User: How can a nanobody cover exposed hydrophobic side chains on a mostly helical surface while accommodating the charged and polar groups around them? My target is an HPr family phosphocarrier protein from a Clostridiaceae bacterium.

Target: MQRCQILLSSIERVKNFVRLVNQYPGQISIVSGPYVVDAKSIMGIFSLNLNEPVTVEMRDDVPAELMERLAPFSICQNNPDQQA

Starting nanobody: QVQLVESGGGSVQAGGSLRLSCAASGYLNGNYLIAWFRQAPGKGDERVAVILWGSDNTNYADSVKGRFTISQDNAKNTVYLQMNSLKPEDTALYYCASIYYEDNEILETNWGQGTQVTVSS

A model of the two together, with the target as the first chain:
């Protein structure tokens, strides 16, 4: 499981984020406190507090390319799972 | 382009109720989400509720579930936020937004100017 903390504090960031994650197959989730939503779902994302950092969870078979492309949204400079 | 005007804000005692309106000008269809956001002092923006235009598909922030209800009147091109059992922490500037999307991609967004809600303890 790869994890990254991101900030989706604007609709433009949500727009770009959803466009990005929809290019990849598989389960990509956003975790915010007790809540887990599908990262590919605009309705699900808008159920979250968008001005607080949230955690993106990606299965291990998701290419490392996606982690790098998440950098514009990220508040982490390292992989979120520091030694998986 | 859709334009949005909020109304219905004001001051109320804790436990009270308010109904916010978001009147849209322009054409809405089934590819629009209408959402209420709020910004409280010292906090970031929070998405409060969302409804898919023309449907019963809604979602709420956990902090307002059971107290707030989003609804729509298609004939008046208007979305409502019924706010019951108000708490001081609900004090915020409330905005509505329209979000047009196709194929799960956001293509257009519009914002209202906001309406202030103040809840006294």
């Amino acid at each position: 499981m790869q994890r990254c903390q991101i900030l989706l504090s604007s609709i433009e960031r949500v727009k770009n984020f959803v466009r990005l994650v929809n290019q990849y197959p598989g389960q990509i989730s956003i975790v915010s406190g007790p809540y887990v939503v599908d990262a590919k779902s605009i309705m699900g994302i808008f159920s979250l507090n968008l001005n607080e950092p949230v955690t993106v969870e990606m299965r291990d078979d998701v290419p490392a390319e996606l982690m790098e492309r998440l950098a514009p949204f990220s508040i982490c400079q390292n992989n979120p799972d520091q030694q998986a | 382009q859709v334009q949005l005007v909020e109304s219905g804000g004001g001051s109320v005692q804790a436990g009270g109720s308010l109904r916010l309106s978001c009147a849209a000008s322009g054409y809405l269809n089934g590819n629009y989400l209408i959402a209420w956001f709020r910004q409280a002092p010292g906090k970031g923006d929070e998405r409060v509720a969302v409804i898919l235009w023309g449907s019963d598909n809604t979602n709420y922030a956990d902090s307002v579930k059971g107290r707030f209800t989003i609804s729509q009147d298609n004939a008046k091109n208007t979305v409502y936020l019924q706010m019951n059992s108000l708490k001081p922490e609900d004090t915020a500037l409330y905005y509505c937004a329209s979000i047009y999307y196709e194929d799960n991609e956001i293509l257009e967004t519009n914002w209202g100017q906001g309406t202030q809600v103040t809840v006294s303890s």

Reply: At the start, binder L33 and V50 lie against target M43, while CDR3 reaches target I11, I42 and F46 and the basic K15, R19 and K40. Numbering is sequential along each chain, with no antibody scheme. All structures and binding changes here are computed predictions, not observations. Each mutant is compared with the parent sequence, the best design so far.

User: What is the expected affinity change for the N104H/I106M mutant?

Reply: None to speak of is predicted, so the parent sequence stays. In CDR3, N104 hydrogen-bonds to the backbone of target K40, and I106 rests against target K15 and I42. Histidine remains polar and methionine hydrophobic, which may explain the tolerance, but the mutant's placement is too uncertain to tell.

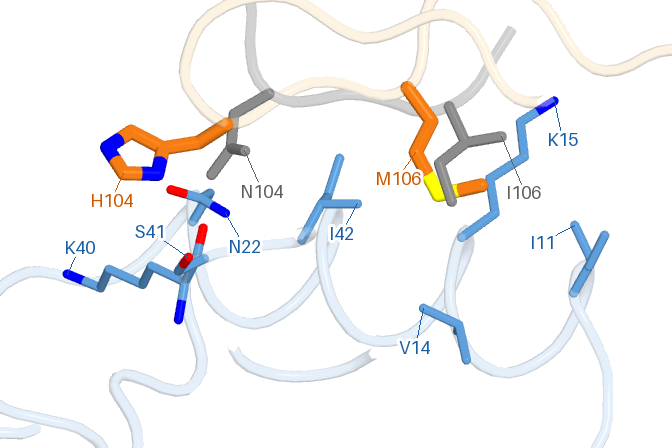
N104H/I106M near target K15, K40 and I42, with old side chains gray, new ones orange and target residues blue. These views use one predicted model apiece and draw its polar contacts as dashes; only those that persist from model to model count as bonds in the text.

User: Classify the effect of L33F on binding as increased, decreased or unchanged.

Reply: Increased, by a large predicted margin, so L33F joins the parent sequence. Leucine at this CDR1 position touches target M43, whereas phenylalanine reaches both M43 and F46. The broad ring probably covers this nonpolar patch more fully. Elsewhere, binder R47 meets target L50, binder D62 hydrogen-bonds to target N49, and binder N104 touches target S41, although binder Y101 loses target I42.

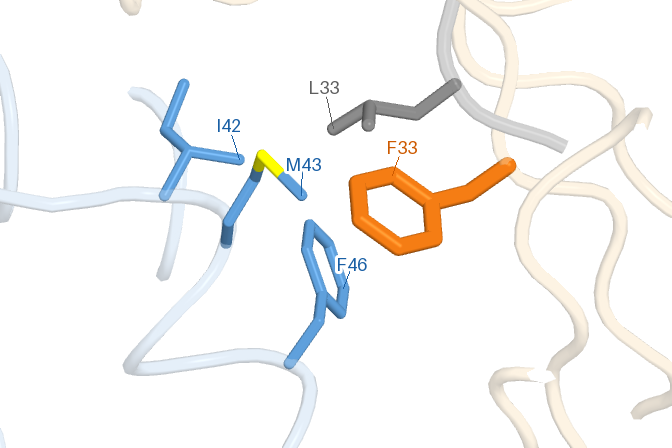
L33F beside target I42, M43 and F46.

User: Tell me whether Y101R/E105L binds better or worse than the parent sequence.

Reply: Far worse, by prediction. In CDR3, Y101 only grazes target M43, and E105 forms a salt bridge with target R19. The mutant cannot be placed reliably. A positive charge near hydrophobic target residues may be costly, but the two swaps are not separated here.

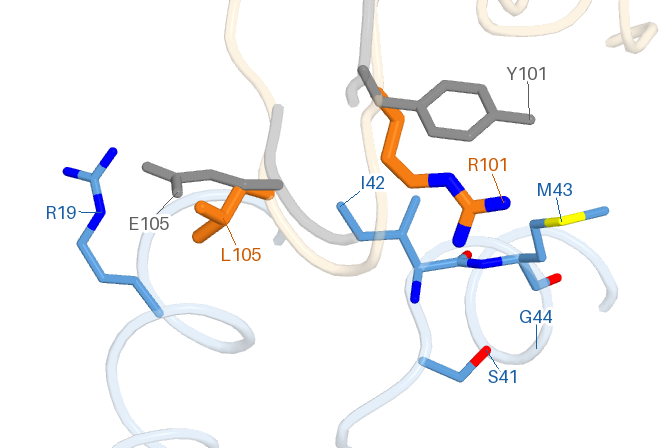
Y101R/E105L laid onto the parent's pose, near target R19, I42 and M43.

User: I'm tempted to drop A97Y/Y101L. Would I miss a better binder?

Reply: No, drop it; predicted binding declines sharply. Binder Y97 presses on target I11, which alanine hardly reaches, and binder L101 meets target I42, M43 and F46. Meanwhile, framework F37 loses target I11 and framework R47 loses target L50. The bulky tyrosine might displace its neighbours, but this mix of gains and losses does not explain so large a decline.

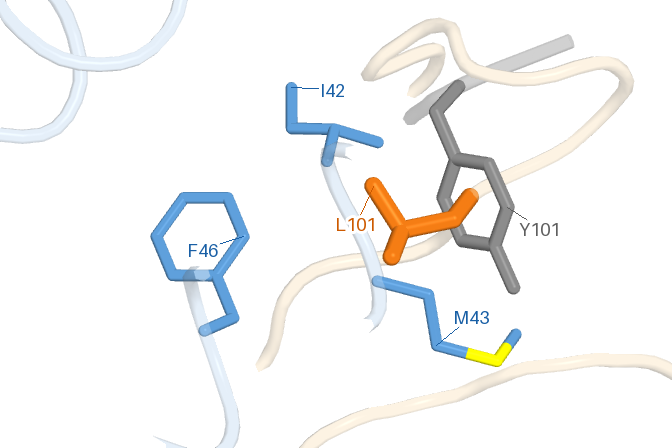
Y101L beside target I42, M43 and F46.

User: Would you expect N104I/I106L to help the binder engage?

Reply: No, it is expected to hinder engagement severely. Binder N104 now hydrogen-bonds to the backbone of target K40 and I42, and binder I106 fits against target K15, I42 and F46. Isoleucine's side chain cannot make those bonds, and leucine branches differently. Either could matter, though there is no dependable structure to check.

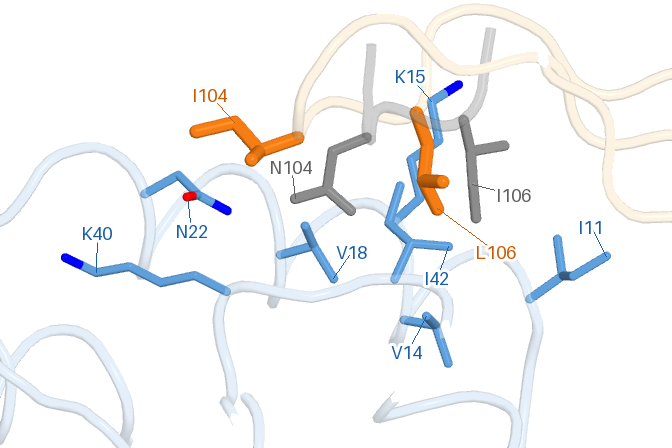
N104I/I106L near target K15, K40 and I42.

User: So if I introduce F33G, does binding go down?

Reply: Yes, predicted binding drops steeply. The new contacts are uncertain, but glycine has no side chain to replace the ring against target M43 and F46. It may also loosen CDR1.

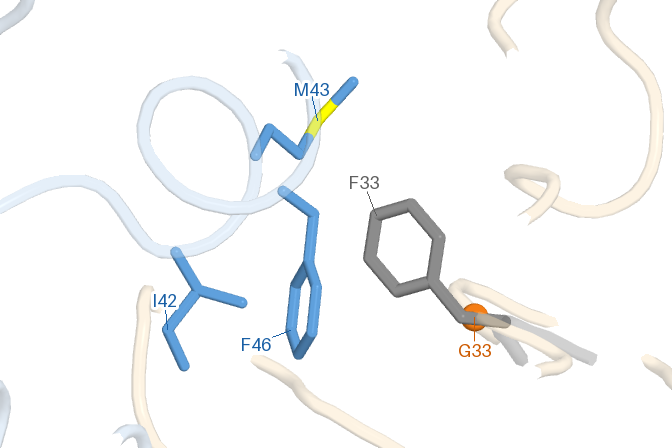
F33G beside target I42, M43 and F46.

User: What affinity change is expected for F33P?

Reply: A large predicted decrease, with no trustworthy placement. Proline is nonpolar, but probably too compact to span target M43 and F46, and its constrained backbone could distort the loop.

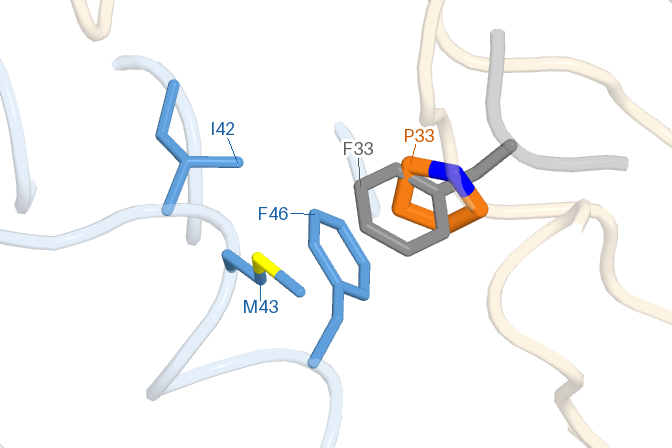
F33P beside target I42, M43 and F46.

User: Is binding increased, decreased or unchanged with I99M/N104F?

Reply: Greatly decreased, in the calculation. Binder I99 sits against target I11 and F46, where a flexible methionine might fit less snugly. Phenylalanine at binder 104 cannot reproduce asparagine's hydrogen bonds to the target backbone. The mutant's contacts are unresolved, and neither swap can be blamed alone.

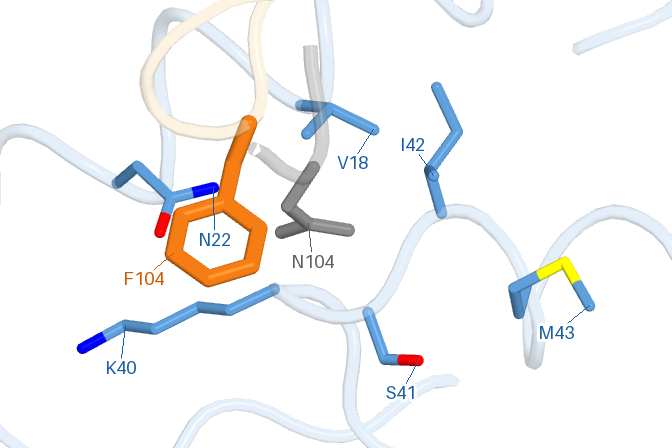
N104F near target K40, S41 and I42.

User: Does F33L/L52Q leave binding better or worse?

Reply: Worse, as modelled. Binder L33 still touches target M43 and F46, while CDR2 position 52 goes from brushing M43 to no lasting contact. Other contacts form, but binder N104 loses its bond to target I42, and binder I106 loses target F46. The decline fits the earlier advantage of phenylalanine, though L52Q may contribute.

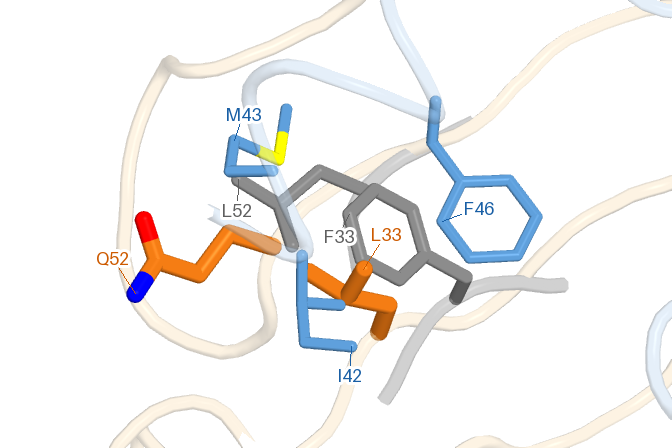
F33L/L52Q near target I42, M43 and F46.

User: Would leaving out E105D mean missing a better binder?

Reply: No, it is predicted to bind about the same, and is not carried forward. Aspartate keeps the salt bridge to target R19, so shortening the acidic side chain seems to matter little.

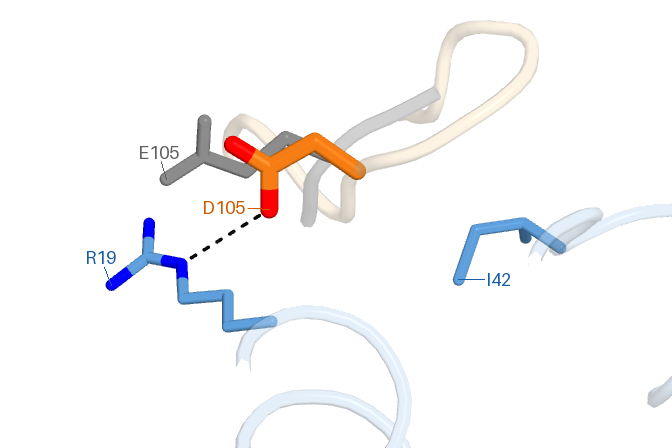
E105D beside target R19 and I42.

User: Should N104L/I106V help engagement?

Reply: No, the prediction is much weaker binding, with no clear bound arrangement. Leucine is near asparagine's size but lacks the amide for bonding to target K40 and I42. Valine shortens the side chain facing target K15, I42 and F46. Either loss could be responsible.

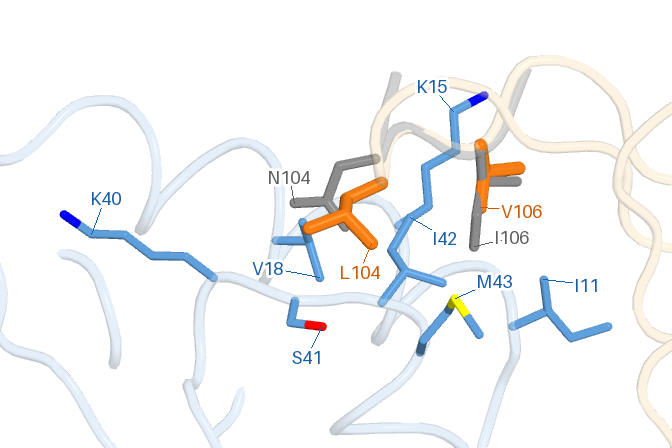
N104L/I106V laid onto the parent's pose, near target K15, K40 and I42.

User: If I introduce I99R, does binding fall?

Reply: Yes, computed binding falls heavily. The mutant's geometry is uncertain, but a long, charged arginine probably suits target I11 and F46 poorly. Unlike isoleucine, it would pay a high price for shedding water against those nonpolar groups.

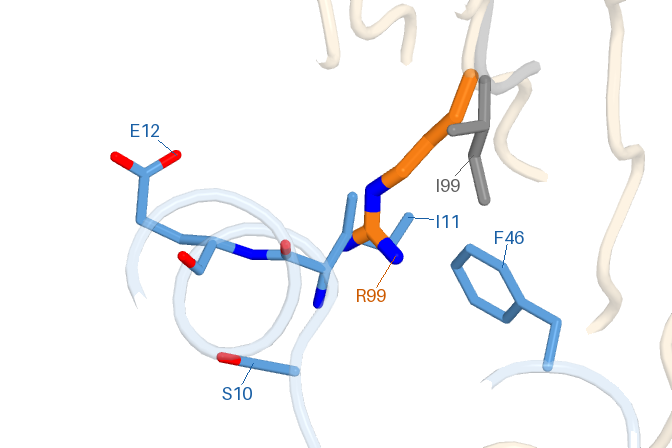
I99R laid onto the parent's pose, near target I11, E12 and F46.

User: What is the expected affinity change for Y101W/I106D?

Reply: A large decrease is predicted. Tryptophan enlarges a residue that only skims target M43, while aspartate puts a charge where isoleucine meets target I42 and F46. Nearby target K15 may not compensate for burying that charge. With paired swaps and no reliable structure, this remains an inference.

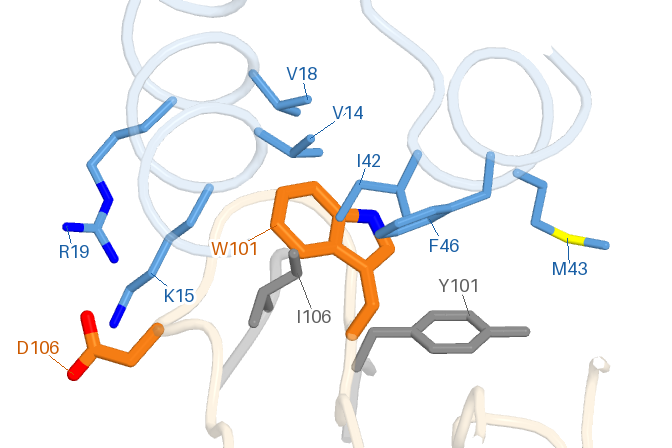
Y101W/I106D laid onto the parent's pose, near target K15, I42, M43 and F46.

User: Classify N57L/Y101F: increased, decreased or unchanged binding?

Reply: Increased, by prediction, and both swaps enter the parent sequence. Binder F101 settles against target I42 and M43, where tyrosine makes only glancing contact with M43. Removing the hydroxyl may let the ring sit closer to this nonpolar surface. Binder N104 loses target S41. Position 57 in CDR2 has no steady contact before or after, so Y101F is the likelier contributor, though it is not isolated.

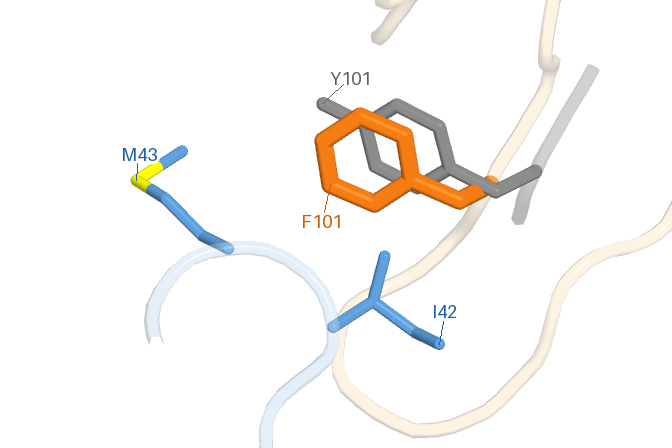
Y101F beside target I42 and M43.

User: Is I99T/T109S better or worse than that parent sequence?

Reply: Far worse in predicted binding. Binder T99 keeps target F46 but loses I11, and binder S109 scarcely reaches I11, which threonine touches. Framework F37 also loses I11, and binder I106 loses target V14. Despite some gains elsewhere, these smaller, more polar side chains appear to leave target I11 poorly covered.

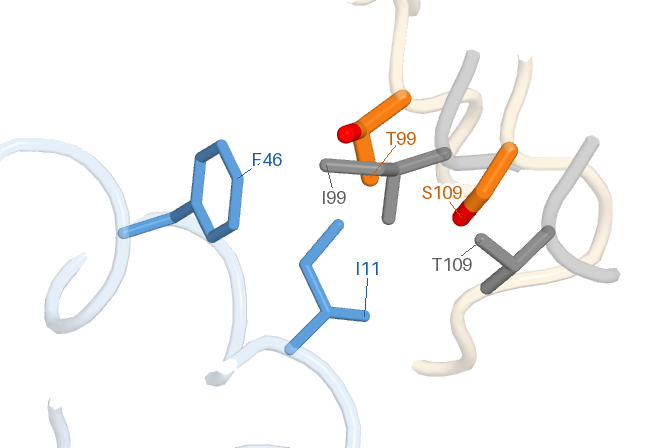
I99T/T109S beside target I11 and F46.

User: I'm tempted to drop S55G/E105L. Would I miss a better binder?

Reply: Yes, keep it; it is predicted to bind better and becomes the parent sequence. Binder L105 trades the salt bridge for packing against target R19, plausibly along arginine's hydrocarbon stretch. Binder position 55 makes no steady contact either way, but its neighbours L52 and L57 now meet target M43 and S47 respectively, and binder N104 regains target S41. Glycine may let CDR2 settle closer, though either swap could supply the gain.

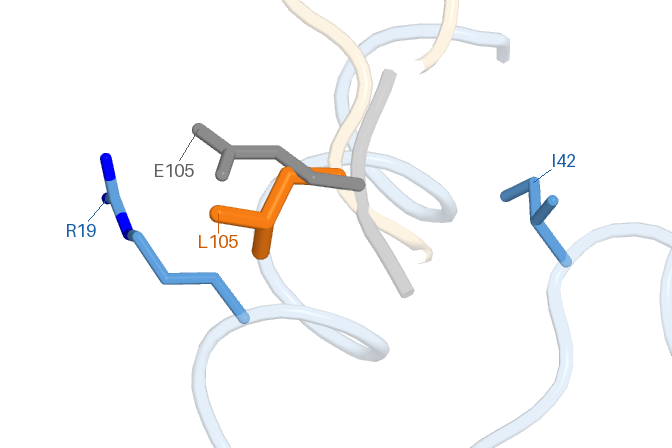
E105L beside target R19 and I42.

User: Which design comes out best overall?

Reply: The one carrying L33F/S55G/N57L/Y101F/E105L. It is predicted to bind far better than the start, with moderate confidence in its modelled interface.

Final sequence: QVQLVESGGGSVQAGGSLRLSCAASGYLNGNYFIAWFRQAPGKGDERVAVILWGGDLTNYADSVKGRFTISQDNAKNTVYLQMNSLKPEDTALYYCASIYFEDNLILETNWGQGTQVTVSS

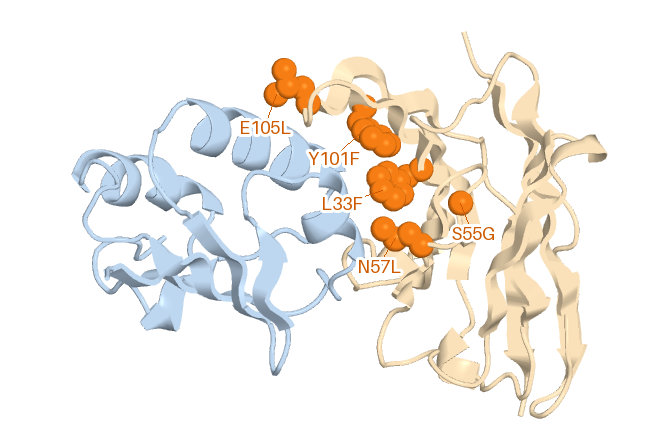
The final complex, with the target pale blue, the binder pale orange and side chains that differ from the start as orange spheres.

User: What does this target want from a binder?

Reply: The predictions favor hydrophobic cover for target I11, I42, M43 and F46. The clearest evidence is for phenylalanine at binder 33 and a nonpolar residue such as isoleucine at 99. Paired swaps also support binder F101, I106 and T109, plus a polar N104 that bonds to the target backbone. Binder 105 need not be acidic, since leucine serves beside target R19, at least together with G55. In the final model, framework F37 and W111 help enclose target I11, while binder R47, N59 and D62 hydrogen-bond along target S47 to N51.

On the binder, the predictions disfavor glycine or proline at 33 and arginine at 99. Less certainly, because the swaps come in pairs, they argue against charge at 101 or 106, bulk at 97, hydrophobic residues at 104, and smaller polar side chains around target I11.